User: The target is DNA polymerase III subunit delta from Gammaproteobacteria.

Target sequence: MQADSSASLLATIYSRCQVWNLPTPSEQMAQEWLKTQCETEIQEISTALAMGLGRPLIALEILQQGLTEQRKDFLRQFWRFYRRRSLLELLPLFDKEHYIRQLDWILAFLADSLKHKLDINSYRQVADLGRGIEQFSDEQTALGLLQAIKIIQKVRSDLLSINGVNVELMLLEGLTKLVTDVFEK

Starting minibinder: YIRSMYDIYRDNKYKILDILLNELEKIEKQLKKIDDKKDDDKKDDDIKDLKKKEKEIIEKLKIVLEKL

Predicted structure:
């Protein structure tokens, strides 16, 4: 009873701190609360918390929706798209309702790759795919990684701001530019 | 619709990265132009200046990326 009440109160404090930019409790407290809410390995809990930007209620939703595994599977297909230069490996996997989230997953992968390229040791957004990020980073230049980020961010921005756009065509154009301007240079 | 403060902060970081990319592309283009010129002492000074600017941009990139 008291432990459940304390974990619920802690989650409420985290949520209110995000709204008012107040200091949040430690990541350890958030991880501990999440362990009481689900039977999941500590590594997956850490991944979900990172995906939720340290917000434990959002991390719980991520765990309950299986988004940690969905992101891993999607980014593995991004890797296959890169290796094969084939849009068929990735384009059909974009979701009609959640394609912005999937673009954010690609941007996190690219940002981590650029951090690795520049020897920046800060936290990683996609720690569960670290080996793939290292290999991708080793095979690209810093300029190429910046160009990839620009391409994906422009697609994301246009899809959010332009009314009546063909989503699949915008994604196709963006992925094609990645191949021609980044992967094949 | 209402966006979180983190989304706005992250979007601004990506805009800064785009600016730094444009600066790096300008430097790479200028370095390529110098390679097409005849070797002399002015060419070496120009390359040195461009490499210094490139290094400064890389340091700005590291600052932006540290918190991304």
């Amino acid at each position: 009873m008291q432990a459940d009440s304390s974990a619920s109160l802690l989650a409420t404090i985290y949520s209110r701190c995000q709204v008012w930019n107040l200091p949040t409790p430690s990541e350890q407290m958030a991880q501990e609360w999440l362990k009481t809410q689900c039977e999941t390995e500590i590594q997956e809990i850490s991944t979900a918390l990172a995906m939720g930007l340290g917000r434990p209620l959002i991390a719980l939703e991520i765990l309950q929706q299986g988004l940690t595994e969905q992101r891993k599977d999607f980014l593995r297909q991004f890797w296959r798209f890169y290796r094969r230069r084939s849009l068929l490996e990735l384009l059909p996997l974009f979701d009609k309702e959640h394609y912005i989230r999937q673009l954010d997953w690609i941007l996190a992968f690219l940002a981590d790759s650029l951090k690795h390229k520049l020897d920046i040791n800060s936290y990683r957004q996609v720690a569960d795919l670290g080996r793939g990020i290292e290999q991708f980073s080793d095979e690209q230049t810093a300029l190429g990684l910046l160009q990839a980020i620009k391409i994906i961010q422009k697609v994301r921005s246009d899809l959010l701001s332009i009314n009546g756009v063909n989503v699949e065509l915008m994604l196709l154009e963006g992925l094609t530019k990645l191949v021609t301007d980044v992967f094949e240079k | 619709y209402i966006r979180s403060m983190y989304d706005i902060y992250r979007d601004n970081k990506y805009k800064i990265l785009d600016i730094l990319l444009n600066e790096l592309e300008k430097i790479e283009k200028q370095l390529k132009k110098i390679d097409d010129k005849k070797d002399d002492d002015k060419k070496d000074d120009d390359i040195k200046d461009l490499k210094k600017k490139e290094k400064e941009i890389i340091e700005k990139l590291k600052i932006v990326l540290e918190k991304l």

All structures and binding outcomes here are computed predictions rather than measurements.

What happens in the first trial, with D18P, L21F and L61M?

Advisor: The modelled interface deteriorates sharply, and the binder can no longer be placed reliably. In its first helix, Asp18 originally forms a salt bridge with the target's Lys150, while Leu21 rests against the target's Leu143, Leu146, Gln147 and Lys150. Proline removes the charge and may disrupt the helix, but three simultaneous mutations leave the cause uncertain.

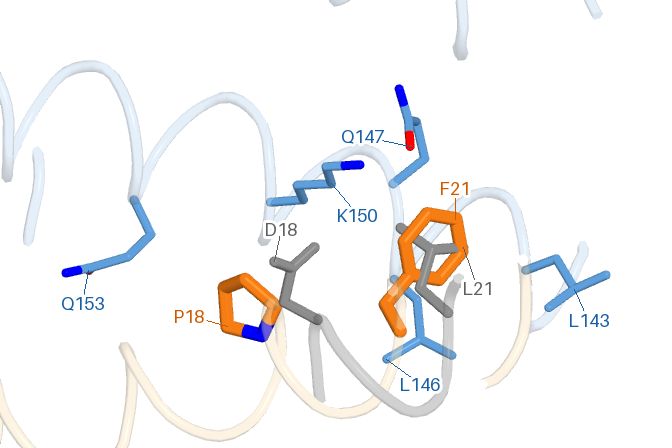
L21F and D18P near the target's Leu146 and Lys150, with old side chains gray, new ones orange and target residues blue. Only one of the repeated predictions is pictured each time, with dashes for its possible hydrogen bonds; the description keeps to bonds found in a majority of the models.

User: What about E25Q, L61F and L65M?

Advisor: Predicted affinity is far lower, again without a dependable binding position. Beforehand, binder Glu25 hydrogen-bonds to the target's Gln147. On the second helix, Leu61 meets the target's Leu118 and Leu146, and Leu65 meets its Leu114 and Ile120. This hydrophobic patch may be sensitive to side-chain shape.

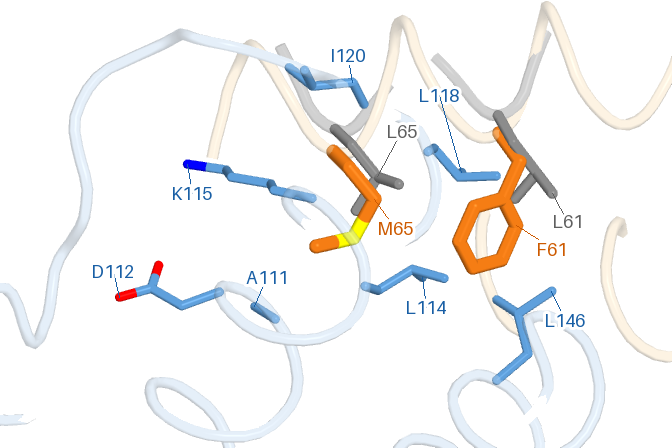
L65M and L61F overlaid on the earlier pose, beside the target's Leu114, Leu118, Ile120 and Leu146.

User: How does I34V fare?

Advisor: The modelled interface is about as good as before. Neither side chain at this first-helix position holds a lasting contact with the target. Elsewhere, a backbone hydrogen bond between binder Glu66 and the target's Ser122 disappears at no evident cost.

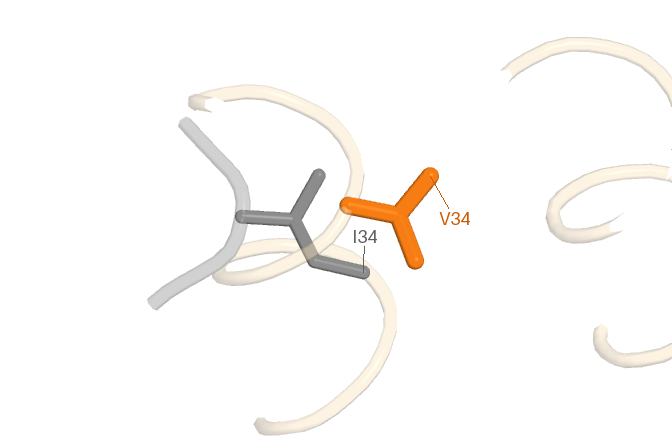
I34V, with no target residue close enough to be drawn.

User: And R10Q?

Advisor: Predicted affinity is lower. Binder Arg10 pairs with the target's Asp104, despite lying near its similarly charged Arg156. Glutamine touches Arg156 but gives up the salt bridge, which probably explains the decline. Binder Asp7 gains a bridge to Arg156, while the bond from binder Glu66 to the target's Ser122 is lost.

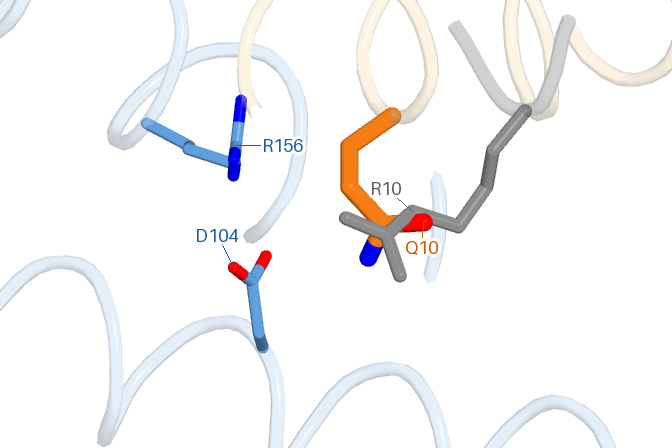
R10Q beside the target's Asp104 and Arg156.

User: What comes of M5D, L17F and L61M?

Advisor: The modelled interface deteriorates badly, leaving no trustworthy pose. Binder Met5 has no regular target contact to lose, but Leu17 and Leu61 both lean on the target's Leu146. Reshaping both could spoil that fit. Each large decline so far involves binder position 61, though never alone.

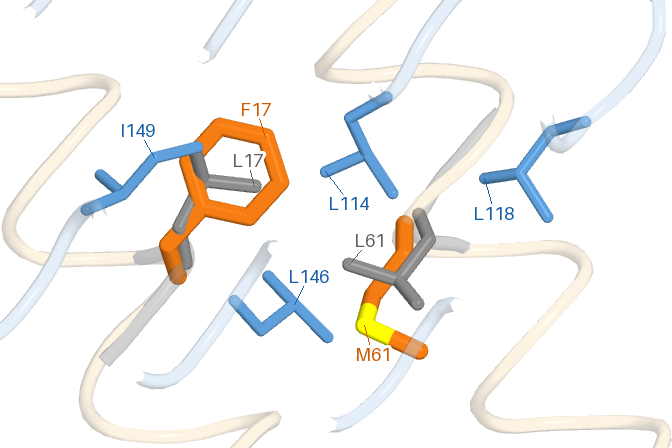
L17F and L61M overlaid on the earlier pose, near the target's Leu118 and Leu146.

User: What does D11E do?

Advisor: It leaves predicted affinity essentially unchanged. Glutamate is longer than aspartate but equally negative, and it preserves this first-helix salt bridge with the target's Arg156. Binder Leu68 also picks up a contact with the target's Ala111.

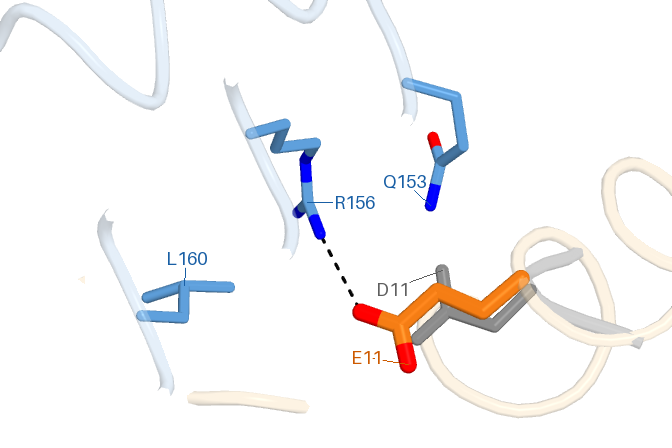
D11E near the target's Gln153, Arg156 and Leu160.

User: Suppose the second helix takes I58W, L61I and L65W.

Advisor: The modelled interface deteriorates. Where binder Ile58 only grazes the target's Leu118, tryptophan covers Leu118, Ala142 and Leu143. Binder Trp65 reaches the target's Ala111, Leu114, Lys115 and Ile149, leaving Ile120 to binder Glu66. Ile61, however, only brushes the target's Leu118 and Leu146. The added bulk may come at the expense of a snug fit.

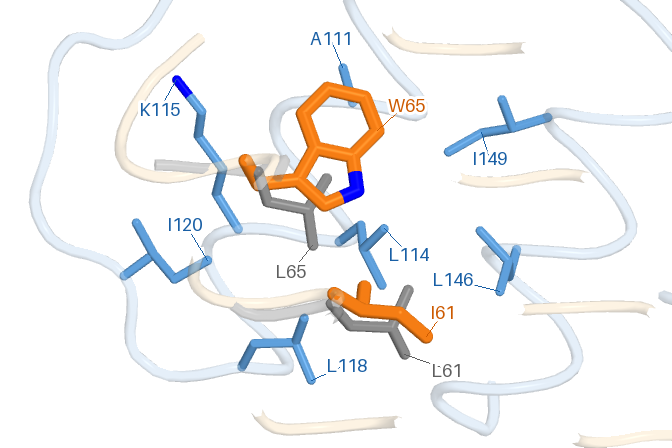
L65W and L61I among the target's Leu114, Lys115, Leu118 and Leu146.

User: Does E66T make a difference?

Advisor: Predicted affinity holds level. Near the end of the binder's second helix, threonine keeps glutamate's hydrogen bond to the target's Ser122. That bond involves the backbone, which may be why the side chain can change. The starting sequence remains the working design.

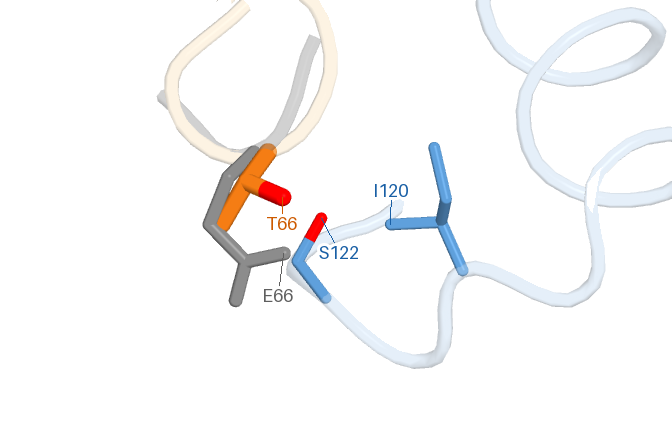
E66T beside the target's Ile120 and Ser122.

User: How about D7E, N22D and E66L?

Advisor: The modelled interface improves, and this becomes the working design. Binder Asp22 turns asparagine's hydrogen bond with the target's Lys150 into a salt bridge, as Asp18 loses its own. Leu66 trades the bond to the target's Ser122 for hydrophobic contact with its Ile120. Position 7 has no persistent contact either way.

The pose also moves: binder Tyr9 meets the target's Leu53, and Tyr14 touches its Ala111 and hydrogen-bonds to its Gln125. No single mutation can be credited.

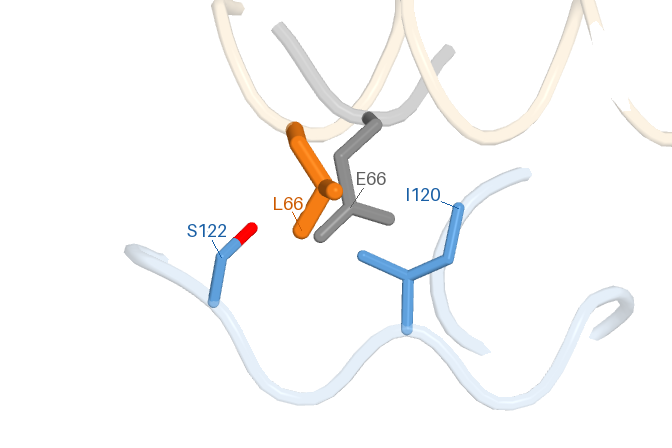
E66L next to the target's Ile120 and Ser122.

User: From there, what about R10Q, D18A and L21A?

Advisor: Predicted affinity is much the same, so these are not kept. Binder Ala18 still touches the target's Lys150, while Ala21 retains its Leu146 and Lys150 but loses Leu143 and Gln147. In a shifted pose, binder Glu28 reaches Leu143 instead. Gln10 merely skims the target's Leu53 and Gln125. Arg10 has no bridge to the target's Asp104 in this working design, so replacing it may cost less here.

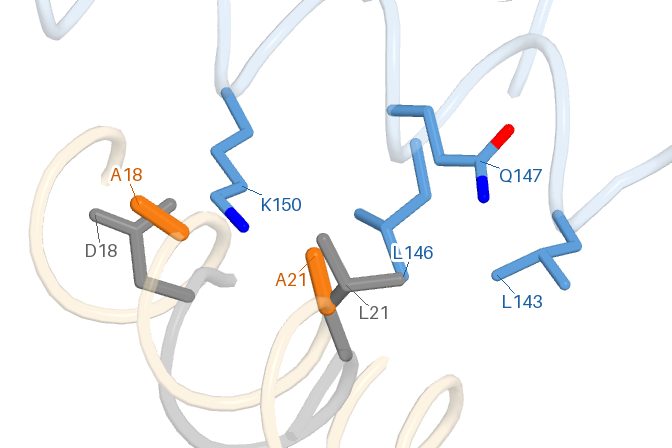
L21A and D18A facing the target's Leu143, Leu146, Gln147 and Lys150.

User: What follows from Y9H, E28Q and D36A?

Advisor: The modelled interface neither improves nor deteriorates. Binder position 9 lets go of the target's Leu53, position 28 loses a faint contact with its Leu143, and position 36 stays uninvolved. As the binder shifts, Tyr14 loses the target's Ala111 and Gln125, Leu68 picks both up, and Asp18 bridges to the target's Lys150 again. These exchanges may cancel out.

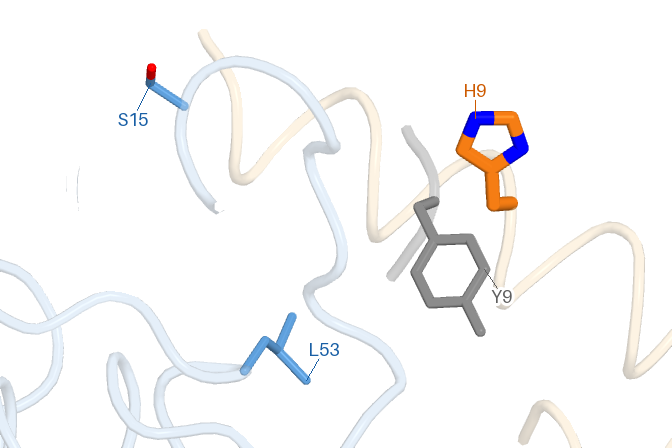
Y9H near the target's Ser15 and Leu53.

User: And Y1F?

Advisor: Predicted affinity is effectively unaltered. The mutation removes a hydroxyl from the binder's N-terminal residue, and neither ring engages the target consistently.

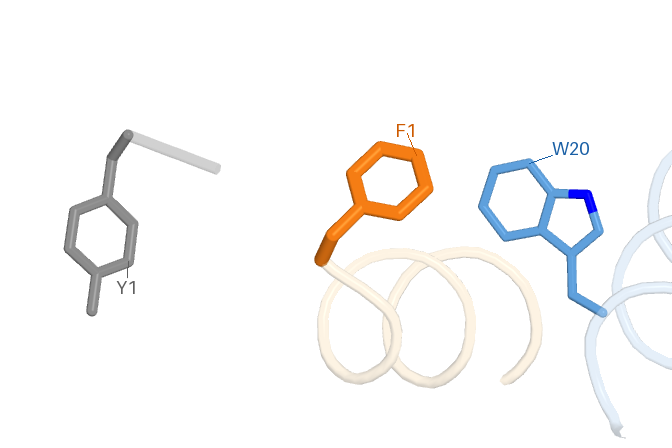
Y1F near the target's Trp20, with the old binder overlaid on the new pose.

User: What does D11E do in this working design?

Advisor: This time predicted affinity is lower. The salt bridge to the target's Arg156 survives, but the pose changes. Binder Tyr9 loses the target's Leu53 and Tyr14 loses its Ala111 and Gln125, while Leu68 gains a backbone bond to Gln125. Since the same mutation is neutral in the starting design, the effect of the extra length seems to depend on its surroundings.

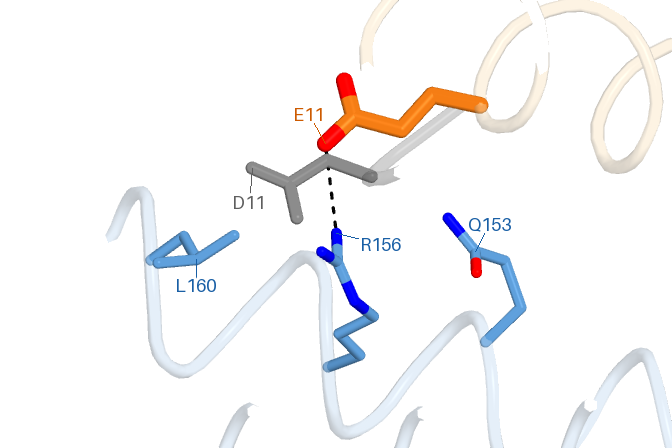
D11E near the target's Gln153 and Arg156, with the old binder overlaid on the new pose.

User: What is the result of Y6E?

Advisor: Predicted affinity is higher, and the mutation joins the working design. Early in the binder's first helix, Tyr6 lies against the target's Gly52, Leu53 and Ile58. Glutamate keeps Leu53 and reaches the target's Arg55, whose positive charge may suit it, although no salt bridge appears.

With the binder repositioned, Asp18 regains its bridge to the target's Lys150 and Leu68 meets its Ala111. The Tyr9 and Tyr14 contacts lost in the previous trial vanish here too, so their loss alone hardly explains that decline.

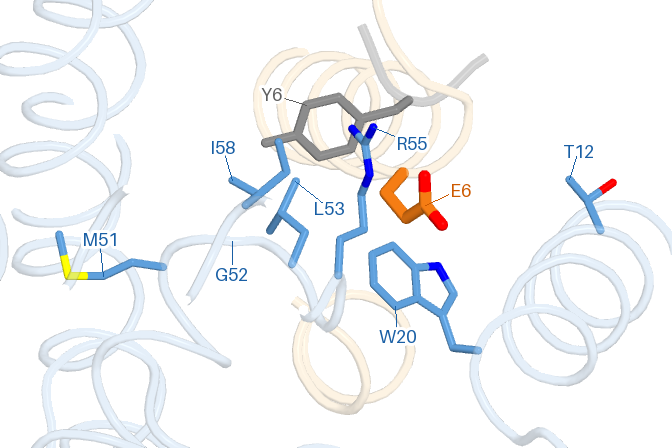
Y6E beside the target's Gly52, Leu53, Arg55 and Ile58.

User: How does E25Q do alone?

Advisor: The modelled interface is comparable. Binder position 25 goes from hydrogen-bonding with the target's Gln147 to glancing contact, suggesting the bond is dispensable. Meanwhile, binder Arg10 gains the target's Leu53 and Leu21 loses its Leu143.

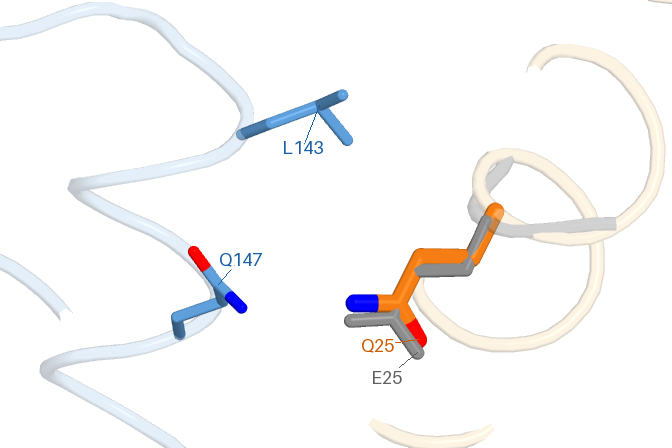
E25Q near the target's Leu143 and Gln147.

User: And L21A alone?

Advisor: There is no appreciable change in predicted affinity. Of the binder leucine's target partners, Leu143, Leu146, Gln147 and Lys150, alanine keeps only Leu146. The bond from binder Glu25 to Gln147 also goes. Despite its broad reach, the leucine appears unnecessary.

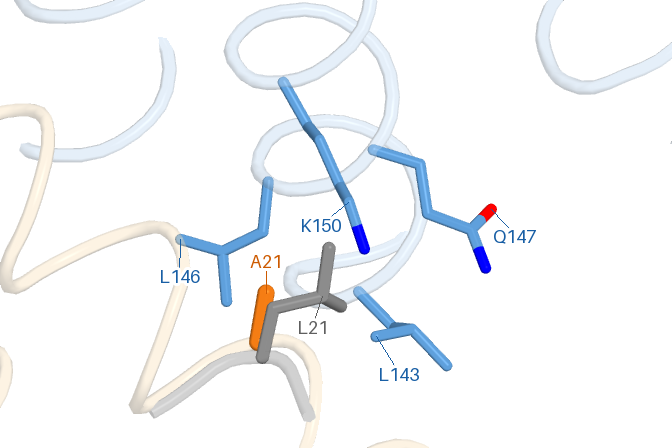
L21A opposite the target's Leu143, Leu146, Gln147 and Lys150.

User: What if D18A, L21A and L31M come together?

Advisor: The modelled interface improves, and the working design takes all three. Binder Ala18 gives up the salt bridge but still touches the target's Lys150. Ala21 contacts the target's Leu146 and Lys150, and Glu28 settles against its Leu143. Position 31 has no stable target contact before or after.

Two small, helix-favoring residues might let the helix sit closer. Still, L21A is neutral alone, and so is the alanine pair alongside R10Q in an earlier design, so the source of the gain is unresolved.

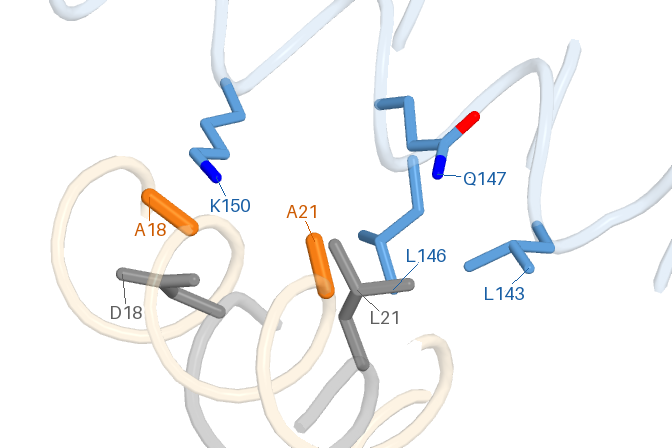
L21A and D18A beside the target's Leu143, Leu146 and Lys150.

User: What about E25Q, K38N and E56A?

Advisor: Predicted affinity stays about where it is, and the working design stands. Binder Gln25 hydrogen-bonds to the target's Gln147, which glutamate now only grazes, again suggesting that this bond matters little. Binder positions 38, in the connecting loop, and 56, in the second helix, hold no sustained target contacts.

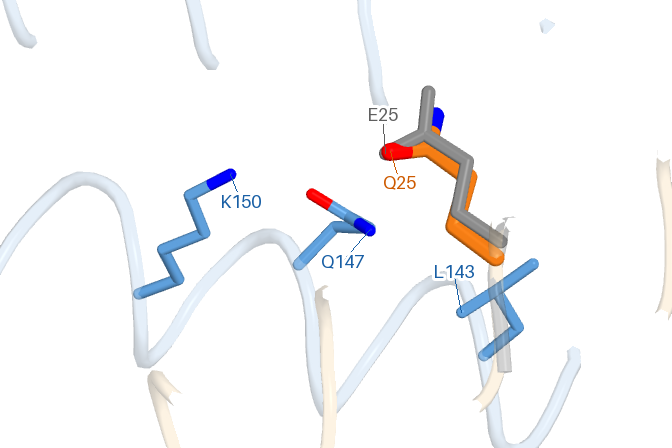
E25Q near the target's Leu143, Gln147 and Lys150.

User: Which design is best overall?

Advisor: The one carrying Y6E, D7E, D18A, L21A, N22D, L31M and E66L. Its predicted affinity is far higher than the starting design's, and its interface is modelled with confidence.

Final sequence: YIRSMEEIYRDNKYKILAILADELEKIEKQMKKIDDKKDDDKKDDDIKDLKKKEKEIIEKLKIVLLKL

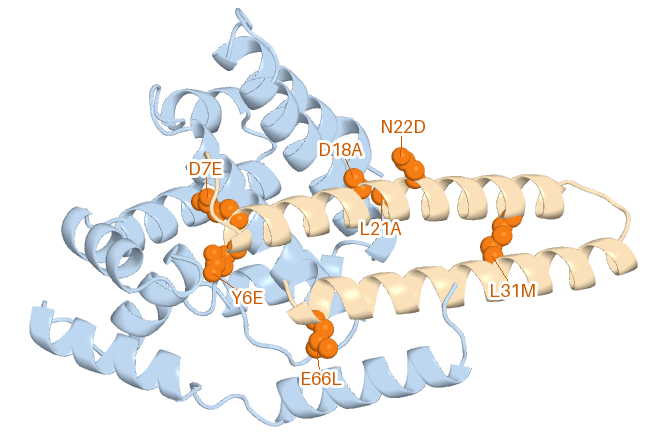
The whole final complex, with the target pale blue, the binder pale orange and side chains that differ from the start as orange spheres.

User: What does this target want from a binder?

Advisor: The predictions favor a hydrophobic center bordered by complementary charges. Binder Leu17, Leu61 and Leu65, helped by Lys62, cover the target's Leu114, Leu118, Ile120, Leu146 and Ile149. Binder Tyr14 lies against the target's Leu107 and Gln153, and the terminal Leu68 makes backbone hydrogen bonds with its Lys115, Tyr123 and Gln125, though neither residue is tested by mutation.

Among the binder's charges, the models favor Arg10 opposite the target's Asp104, Asp11 opposite its Arg156, and glutamate over tyrosine at position 6, near its Leu53. Around the target's Lys150, the best design combines Asp22 with small alanines at 18 and 21. These, like Leu66, are supported as parts of combinations. Binder positions 1, 25 and 34 tolerate conservative swaps.

The predictions argue against removing Arg10 where it forms its salt bridge, or lengthening Asp11. They also suggest avoiding proline within the first helix and bulkier or differently shaped replacements for the central leucines. Every trial that alters binder Leu61 lowers predicted affinity, although always alongside other mutations.